The target is the transposon-encoded protein TnpW from unclassified Lachnospiraceae, possibly one domain of it: MAQKYQIGDTAYIVESNRFIRDVKITKHIAGSYIIKFVDSGGGIRVHESRLFPSEEDANNMLKERAYHNSC

The starting binder is an antibody Fv: VH: QVQLVQSGAEVKKPGASVKVSCKASGYSIINLTIHWVRQAPGQRLEWMGWIYFFNGETKYSQKFQGRVTITRDTSASTAYMELSSLRSEDTAVYYCAGGRSYEGENTYFKYWGQGTLVTVSS VL: DIQMTQSPSTLSASVGDRVTITCRASQSINTKLAWYQQKPGKAPKLLIYDADDLQSGVPSRFSGSGSGTEFTLTISSLQPDDFATYYCQQLYSNPLTFGQGTKVEIK

The two are predicted to dock like this:
């Protein structure tokens, strides 16, 4: 399976089930990535499943979670 | 994806006030930090302050403290900048600009409004 | 306040040239430096954040480098769309401050 994100790509992550944050991909490690937050510069390691390739995809996940939690 | 749309140009007399609006649309605008900057003709950009949409926290440049008030209306997705006691040297294009942050803080200006010309003349 | 000084103030160049613009801070700003492009009558556009990180959608001919007090913006092969004014901005401490700008003109 091809690597989903390349080093230098911009991607998106959801924090606190409500905030979309911009991240930059800095390293790929076996199904995970090291990312850098655009606003703070802080870096963390996350599984690929936490990353979204667009703001729209991240927002769709937020809407999906909001619906599920309200039920 | 976030778009910032500002109110139209204004012509004011010295001593008056002006209030410029900045409407945000798009995804996750609640965690935007919106800065206000201005650019006088032929001059560099000058930072005035910011507001964090989520909680309304503000920071101001000391140069403008006492004359500038930055507010937001979360239901309208709009930030406002009001500058009082206008002088001719306040003639400039005023921009709103900003980006997303987790906790109200300085952010790189990824999104920009189109600018609002404020002319102060007697 | 942290003063930002750009050099040169004006630069004449031809399409295809390598262009380098420098920005100096009056005290260390670590890597909290952005570069913006502005064309007449338009809002600035973010090119580079955190000194060397390219903003999404910005052509790869743009690059940034530096830390501390000295920073550079490089355009590896100038294109017609690149004739504009460029500003650096520090985001290390309030008040946020901008350089005076570098106008890149056609030779």

The site spans the target's strands and loops around E15 to K24 and K36 to S40, plus helical E55, E56 and N59. Heavy-chain CDR-H1 and CDR-H2 cover target R18, F19 and I20, with CDR-H1 also reaching the helix. CDR-H3 lies across target R21 and D39 and pairs with acidic D22 and E55, while light-chain CDR-L2 meets target K24 and K36.

Residues are numbered sequentially along each chain, not by an antibody scheme. All structures and binding effects here come from computation, with nothing measured in the laboratory. Each trial is compared with the template, the best design up to that point.

## Trial 1: heavy-chain 53 and 108

Heavy-chain F53L/Y108W gives a predicted gain. In CDR-H3, Y108 only grazes target V38, whereas W108 packs against it and hydrogen-bonds to its backbone. The indole offers both a broad face and an NH donor, which plausibly suits this loop. Position 53 has no stable contact either way.

Elsewhere, heavy-chain S101 leaves target D39, light-chain S56 leaves target T10, and heavy-chain E105 no longer crowds the like-charged D39. Neither substitution can be credited alone, and both enter the template.

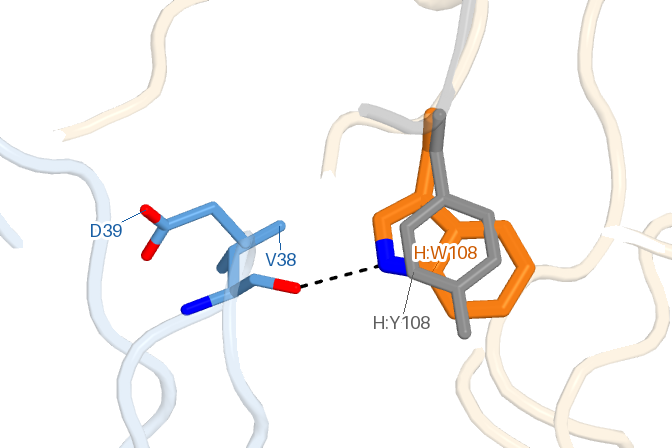
Heavy-chain Y108W beside target V38 and D39, with the old side chain gray, the new one orange and target residues blue. Throughout, dashed lines are the polar contacts of just the one model drawn; the text goes by what most predictions agree on, which may be fewer bonds.

## Trial 2: heavy-chain 28

Heavy-chain S28G is predicted to bind more tightly. Serine in this CDR-H1 position packs on target I20 and hydrogen-bonds to its backbone, while glycine merely brushes I20 and N59. Lost contacts do not explain a gain, but glycine may let the loop settle into a more comfortable shape. G28 is carried forward.

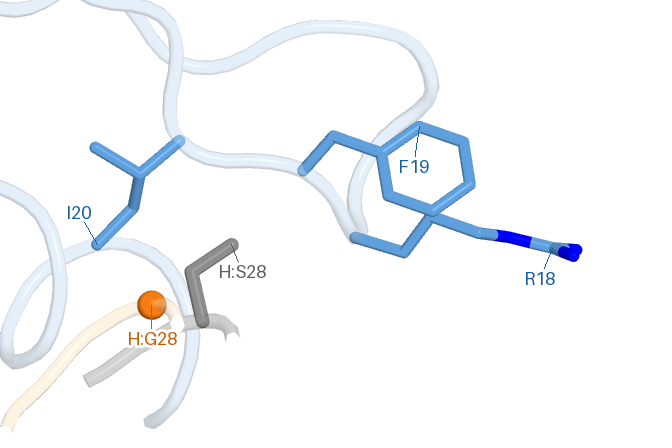
Heavy-chain S28G with target R18, F19 and I20.

## Trial 3: heavy-chain 28

Heavy-chain G28N brings a predicted loss. Where glycine hardly touches the target, asparagine hydrogen-bonds to the backbones of R18 and I20 and packs on I20 and L62. Like serine, it makes more contacts yet fares worse, suggesting that room or backbone freedom matters more here. The template keeps G28.

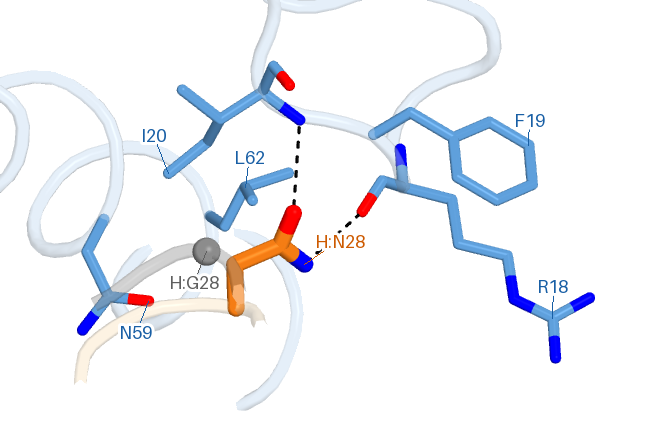
Heavy-chain G28N among target R18, F19, I20, N59 and L62.

## Trial 4: heavy-chain 54

Heavy-chain F54P is predicted to be harmless, with no real gain. The CDR-H2 phenylalanine rests on target R18 and F19, and the smaller proline keeps only F19. Packing on R18 from this position therefore seems dispensable. F54 stays.

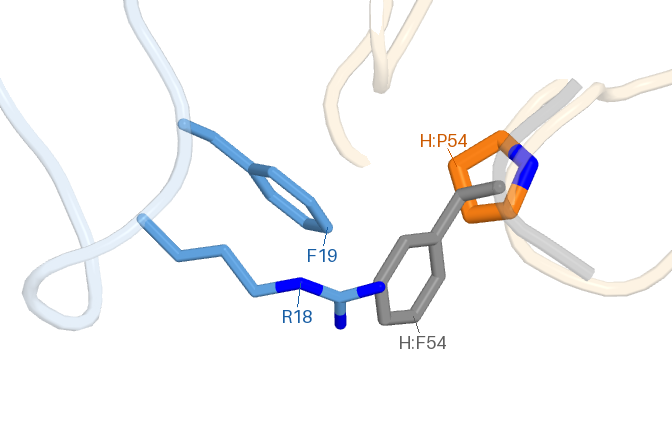
Heavy-chain F54P next to target R18 and F19.

## Trial 5: heavy-chain 30 and 31

Heavy-chain I30T/N31I leaves predicted binding about level. I30 packs on target R18 and F19, but T30 only skims F19. I31 keeps asparagine's packing on F19 and gives up its hydrogen bond to the target I20 backbone. A more hydrophobic residue against F19 might offset these losses, although the pair does not separate the effects. Neither is adopted.

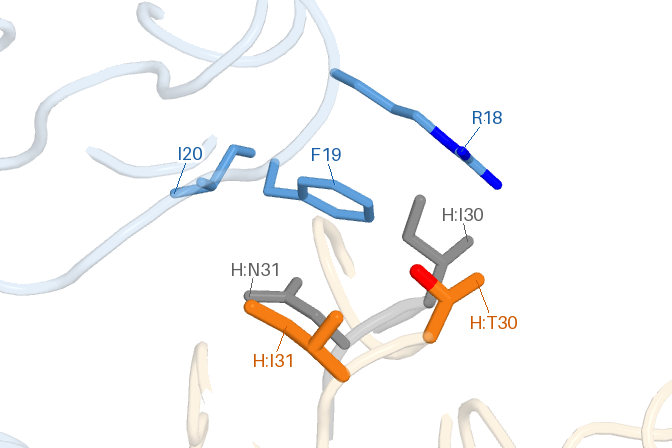
Heavy-chain I30T/N31I facing target R18, F19 and I20.

## Trial 6: heavy-chain 28 and 52

Heavy-chain G28S/Y52F is inferior by the score. S28 recovers its packing and backbone hydrogen bond with target I20, while position 52 loses its faint touch on target F19. The result agrees with the preference for glycine in trial 2, though this trial cannot exclude a cost from Y52F. The template is unchanged.

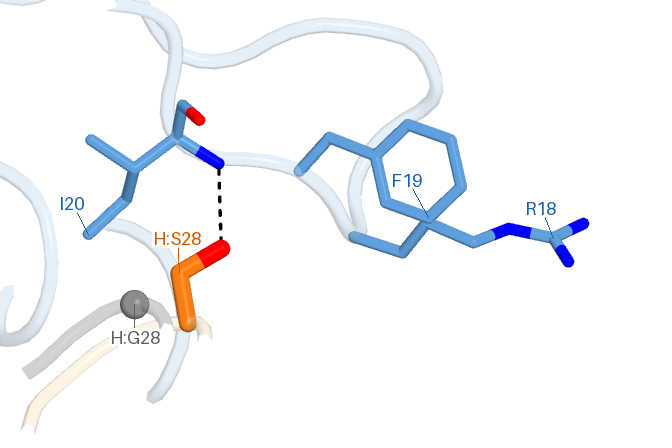
Heavy-chain G28S near target R18, F19 and I20.

## Trial 7: heavy-chain 28 and 108

Heavy-chain G28S/W108Y is predicted to bind more weakly. Serine again engages target I20, and tyrosine gives up tryptophan's packing and backbone hydrogen bond at target V38. Heavy-chain S101 regains target D39 and heavy-chain K110 forms a salt bridge with target E55, evidently without compensating. Since serine alone could account for the loss, the value of tryptophan remains unresolved. G28 and W108 stay.

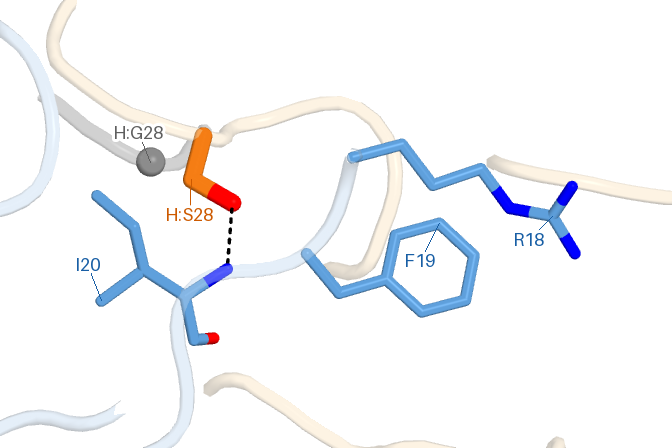
Heavy-chain G28S alongside target R18, F19 and I20.

## Trial 8: heavy-chain 105 and light-chain 96

Heavy-chain E105R with light-chain L96Q is predicted to be helpful. Neither position holds a stable target contact before or after. The change appears at heavy-chain E103, which now packs on target R21, forms a salt bridge with it, and hydrogen-bonds through its backbone to target D39.

The effect is probably indirect, perhaps through a shift in CDR-H3 or a more favorable charge near the acidic D39. Both substitutions join the template, with their separate contributions unknown.

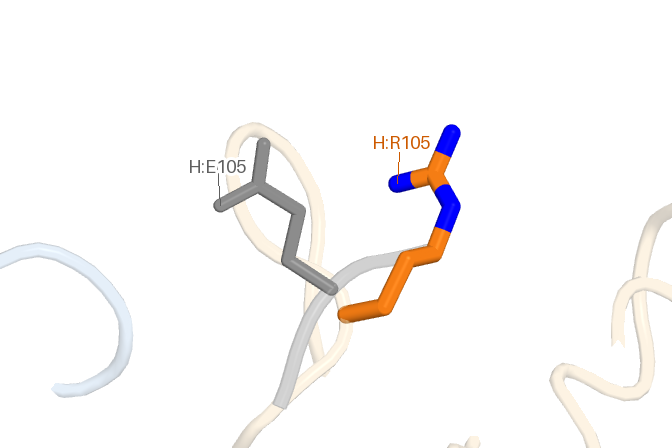
Heavy-chain E105R, with no target residue close enough to be drawn.

## Trial 9: heavy-chain 100

Heavy-chain R100V causes a large predicted loss. Arginine packs on target I20 and E55 and forms salt bridges with both D22 and E55. Valine, short and uncharged, barely reaches target I20 and D39. Heavy-chain E103 also loses its hold on target R21 and D39, so the arginine appears both to satisfy an acidic patch and to position CDR-H3. R100 is retained.

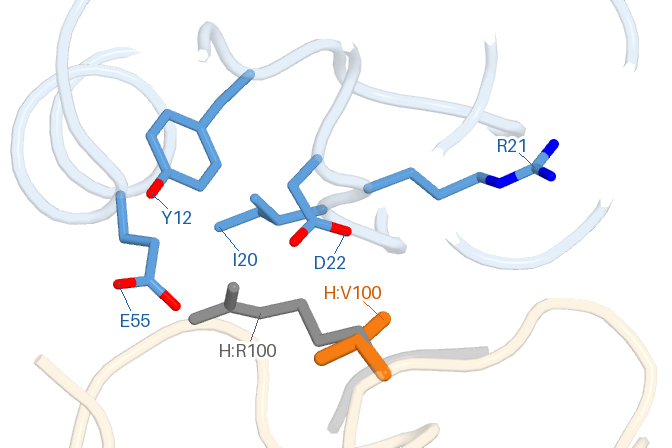
Heavy-chain R100V among target Y12, I20, R21, D22 and E55.

## Trial 10: heavy-chain 27 and 106

Predicted binding hardly moves with heavy-chain Y27F/N106T. Phenylalanine lies against target E55, E56 and N59 just as tyrosine does, and position 106 only grazes target D39 with either side chain. The similar contacts fit the similar outcome, and the template stands.

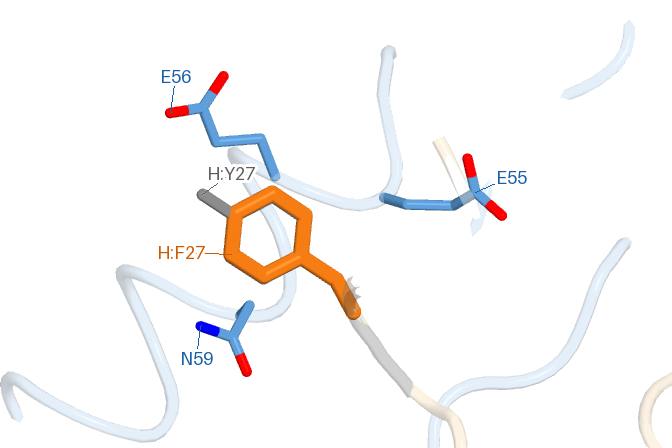
Heavy-chain Y27F against target E55, E56 and N59.

## Trial 11: heavy-chain 30 and 31

Heavy-chain I30V/N31R is predicted to be very harmful. V30 loses isoleucine's packing on target R18 and F19. R31 still packs on F19 but lacks the hydrogen bond to the target I20 backbone. Heavy-chain F54 also slips off R18, while heavy-chain K110 gains a salt bridge with target E55.

Trial 5 gives up similar contacts at little cost, so these losses alone are an unlikely explanation. A long, positive side chain may fit poorly near target R18, but V30 could share the blame. Both substitutions are dropped.

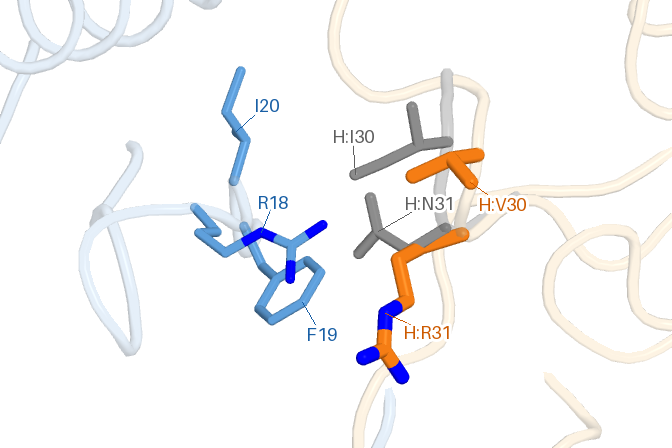
Heavy-chain I30V/N31R beside target R18, F19 and I20.

## Trial 12: heavy-chain 27 and light-chain 30

Heavy-chain Y27F with light-chain N30D scores about the same as the template. The ring at 27 keeps its packing on target E55, E56 and N59. Light-chain position 30 makes no lasting contact as either residue, so the new negative charge finds no partner on the target. Neither is kept.

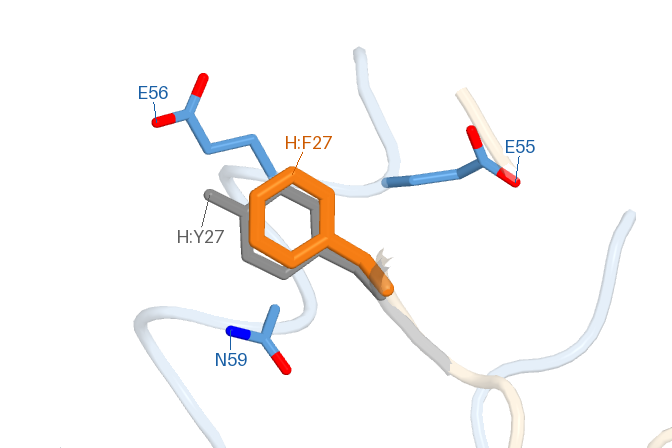
Heavy-chain Y27F with target E55, E56 and N59.

## Trial 13: heavy-chain 27

Heavy-chain Y27F alone is predicted to be neutral. Removing the hydroxyl preserves the packing on target E55, E56 and N59. With the substitution isolated, the ring seems to be what this helix surface uses, and the hydroxyl looks optional. Y27 remains.

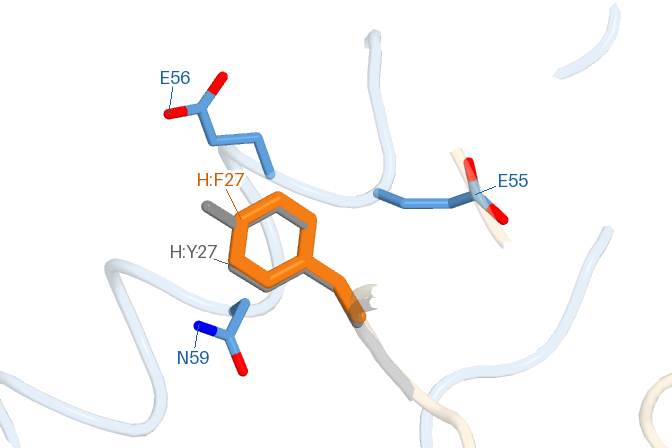
Heavy-chain Y27F near target E55, E56 and N59.

## Trial 14: heavy-chain 54

Heavy-chain F54T yields neither a predicted gain nor a loss. Threonine, like proline before it, keeps the contact with target F19 and lets go of R18. That two small, dissimilar residues serve suggests this position does not need an aromatic ring. The template keeps F54.

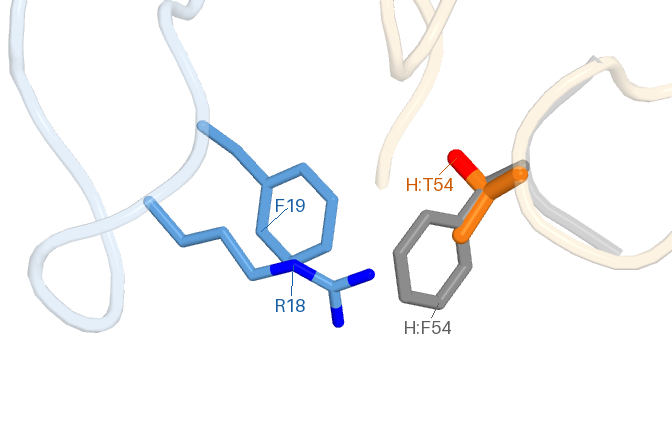
Heavy-chain F54T beside target R18 and F19.

## Trial 15: heavy-chain 27 and 52

Heavy-chain Y27F/Y52F is predicted to be harmless. F27 preserves the packing on the target helix, and position 52 has no stable contact either way. CDR-H3 contacts shift: heavy-chain G104 makes a backbone hydrogen bond to target D39 and heavy-chain T107 packs on it, while heavy-chain E103 stops packing on target R21.

The tolerance of Y52F here points to G28S as the likelier cause of the loss in trial 6. The template is unchanged.

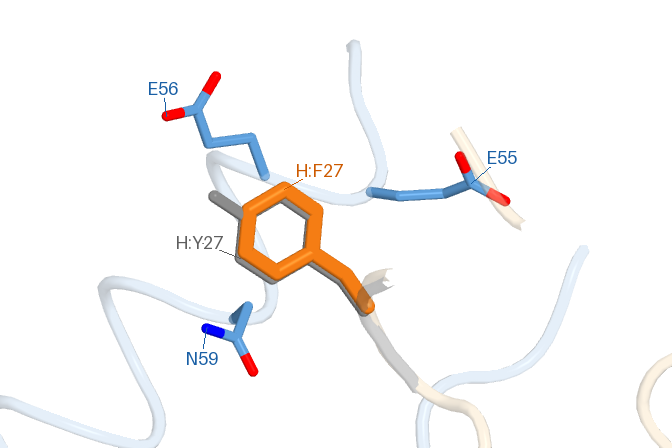
Heavy-chain Y27F facing target E55, E56 and N59.

## Trial 16: heavy-chain 27 and light-chain 31

Heavy-chain Y27F with light-chain T31S makes no appreciable predicted difference. F27 again covers target E55, E56 and N59. Light-chain position 31 has no steady contact before or after, so losing its methyl group plausibly matters little. Neither substitution is carried forward.

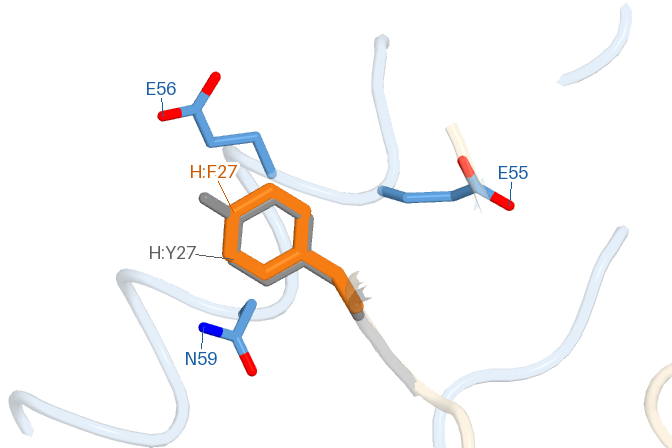
Heavy-chain Y27F alongside target E55, E56 and N59.

## The resulting design

The best design is the template from trial 8, carrying heavy-chain S28G/F53L/E105R/Y108W and light-chain L96Q. It is far superior to the start by the score, and its interface is modelled with confidence.

Its sequence is: VH: QVQLVQSGAEVKKPGASVKVSCKASGYGIINLTIHWVRQAPGQRLEWMGWIYLFNGETKYSQKFQGRVTITRDTSASTAYMELSSLRSEDTAVYYCAGGRSYEGRNTWFKYWGQGTLVTVSS VL: DIQMTQSPSTLSASVGDRVTITCRASQSINTKLAWYQQKPGKAPKLLIYDADDLQSGVPSRFSGSGSGTEFTLTISSLQPDDFATYYCQQLYSNPQTFGQGTKVEIK

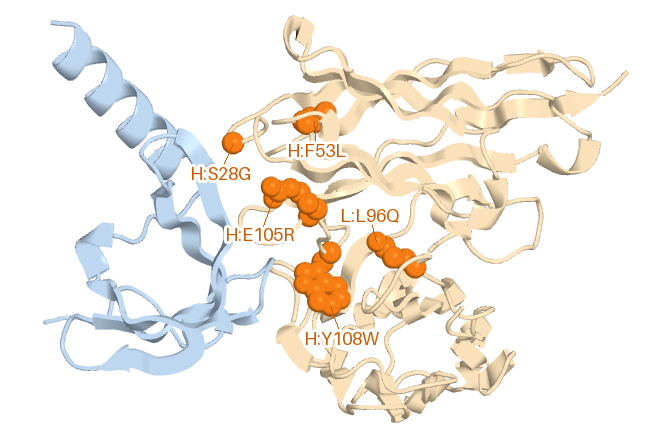
The whole final complex, with the target pale blue, the binder pale orange and side chains that differ from the start as orange spheres.

The predictions favor a CDR-H3 that matches the target's charges. Heavy-chain R100 has the clearest support, supplying a long, positive side chain to target D22 and E55. Heavy-chain K110 also pairs with D22, and acidic heavy-chain E103 with target R21. Heavy-chain W108 packs and hydrogen-bonds at target V38, though its benefit is never isolated.

Other modelled contacts go untested. Heavy-chain Y102 lies across target E15, F19 and R21, and heavy-chain Y111 hydrogen-bonds to target E55. Light-chain Y49 packs on target K24 and V38, while light-chain D50 and D53 offer negative charges to target K36.

Around target F19, I20 and the helix, the predictions favor glycine at heavy-chain 28, accept either tyrosine or phenylalanine at 27, and tolerate smaller residues at 54. They argue against valine at heavy-chain 100, the I30V/N31R pair, and serine or asparagine at 28, where extra hydrogen bonds come with weaker predicted binding.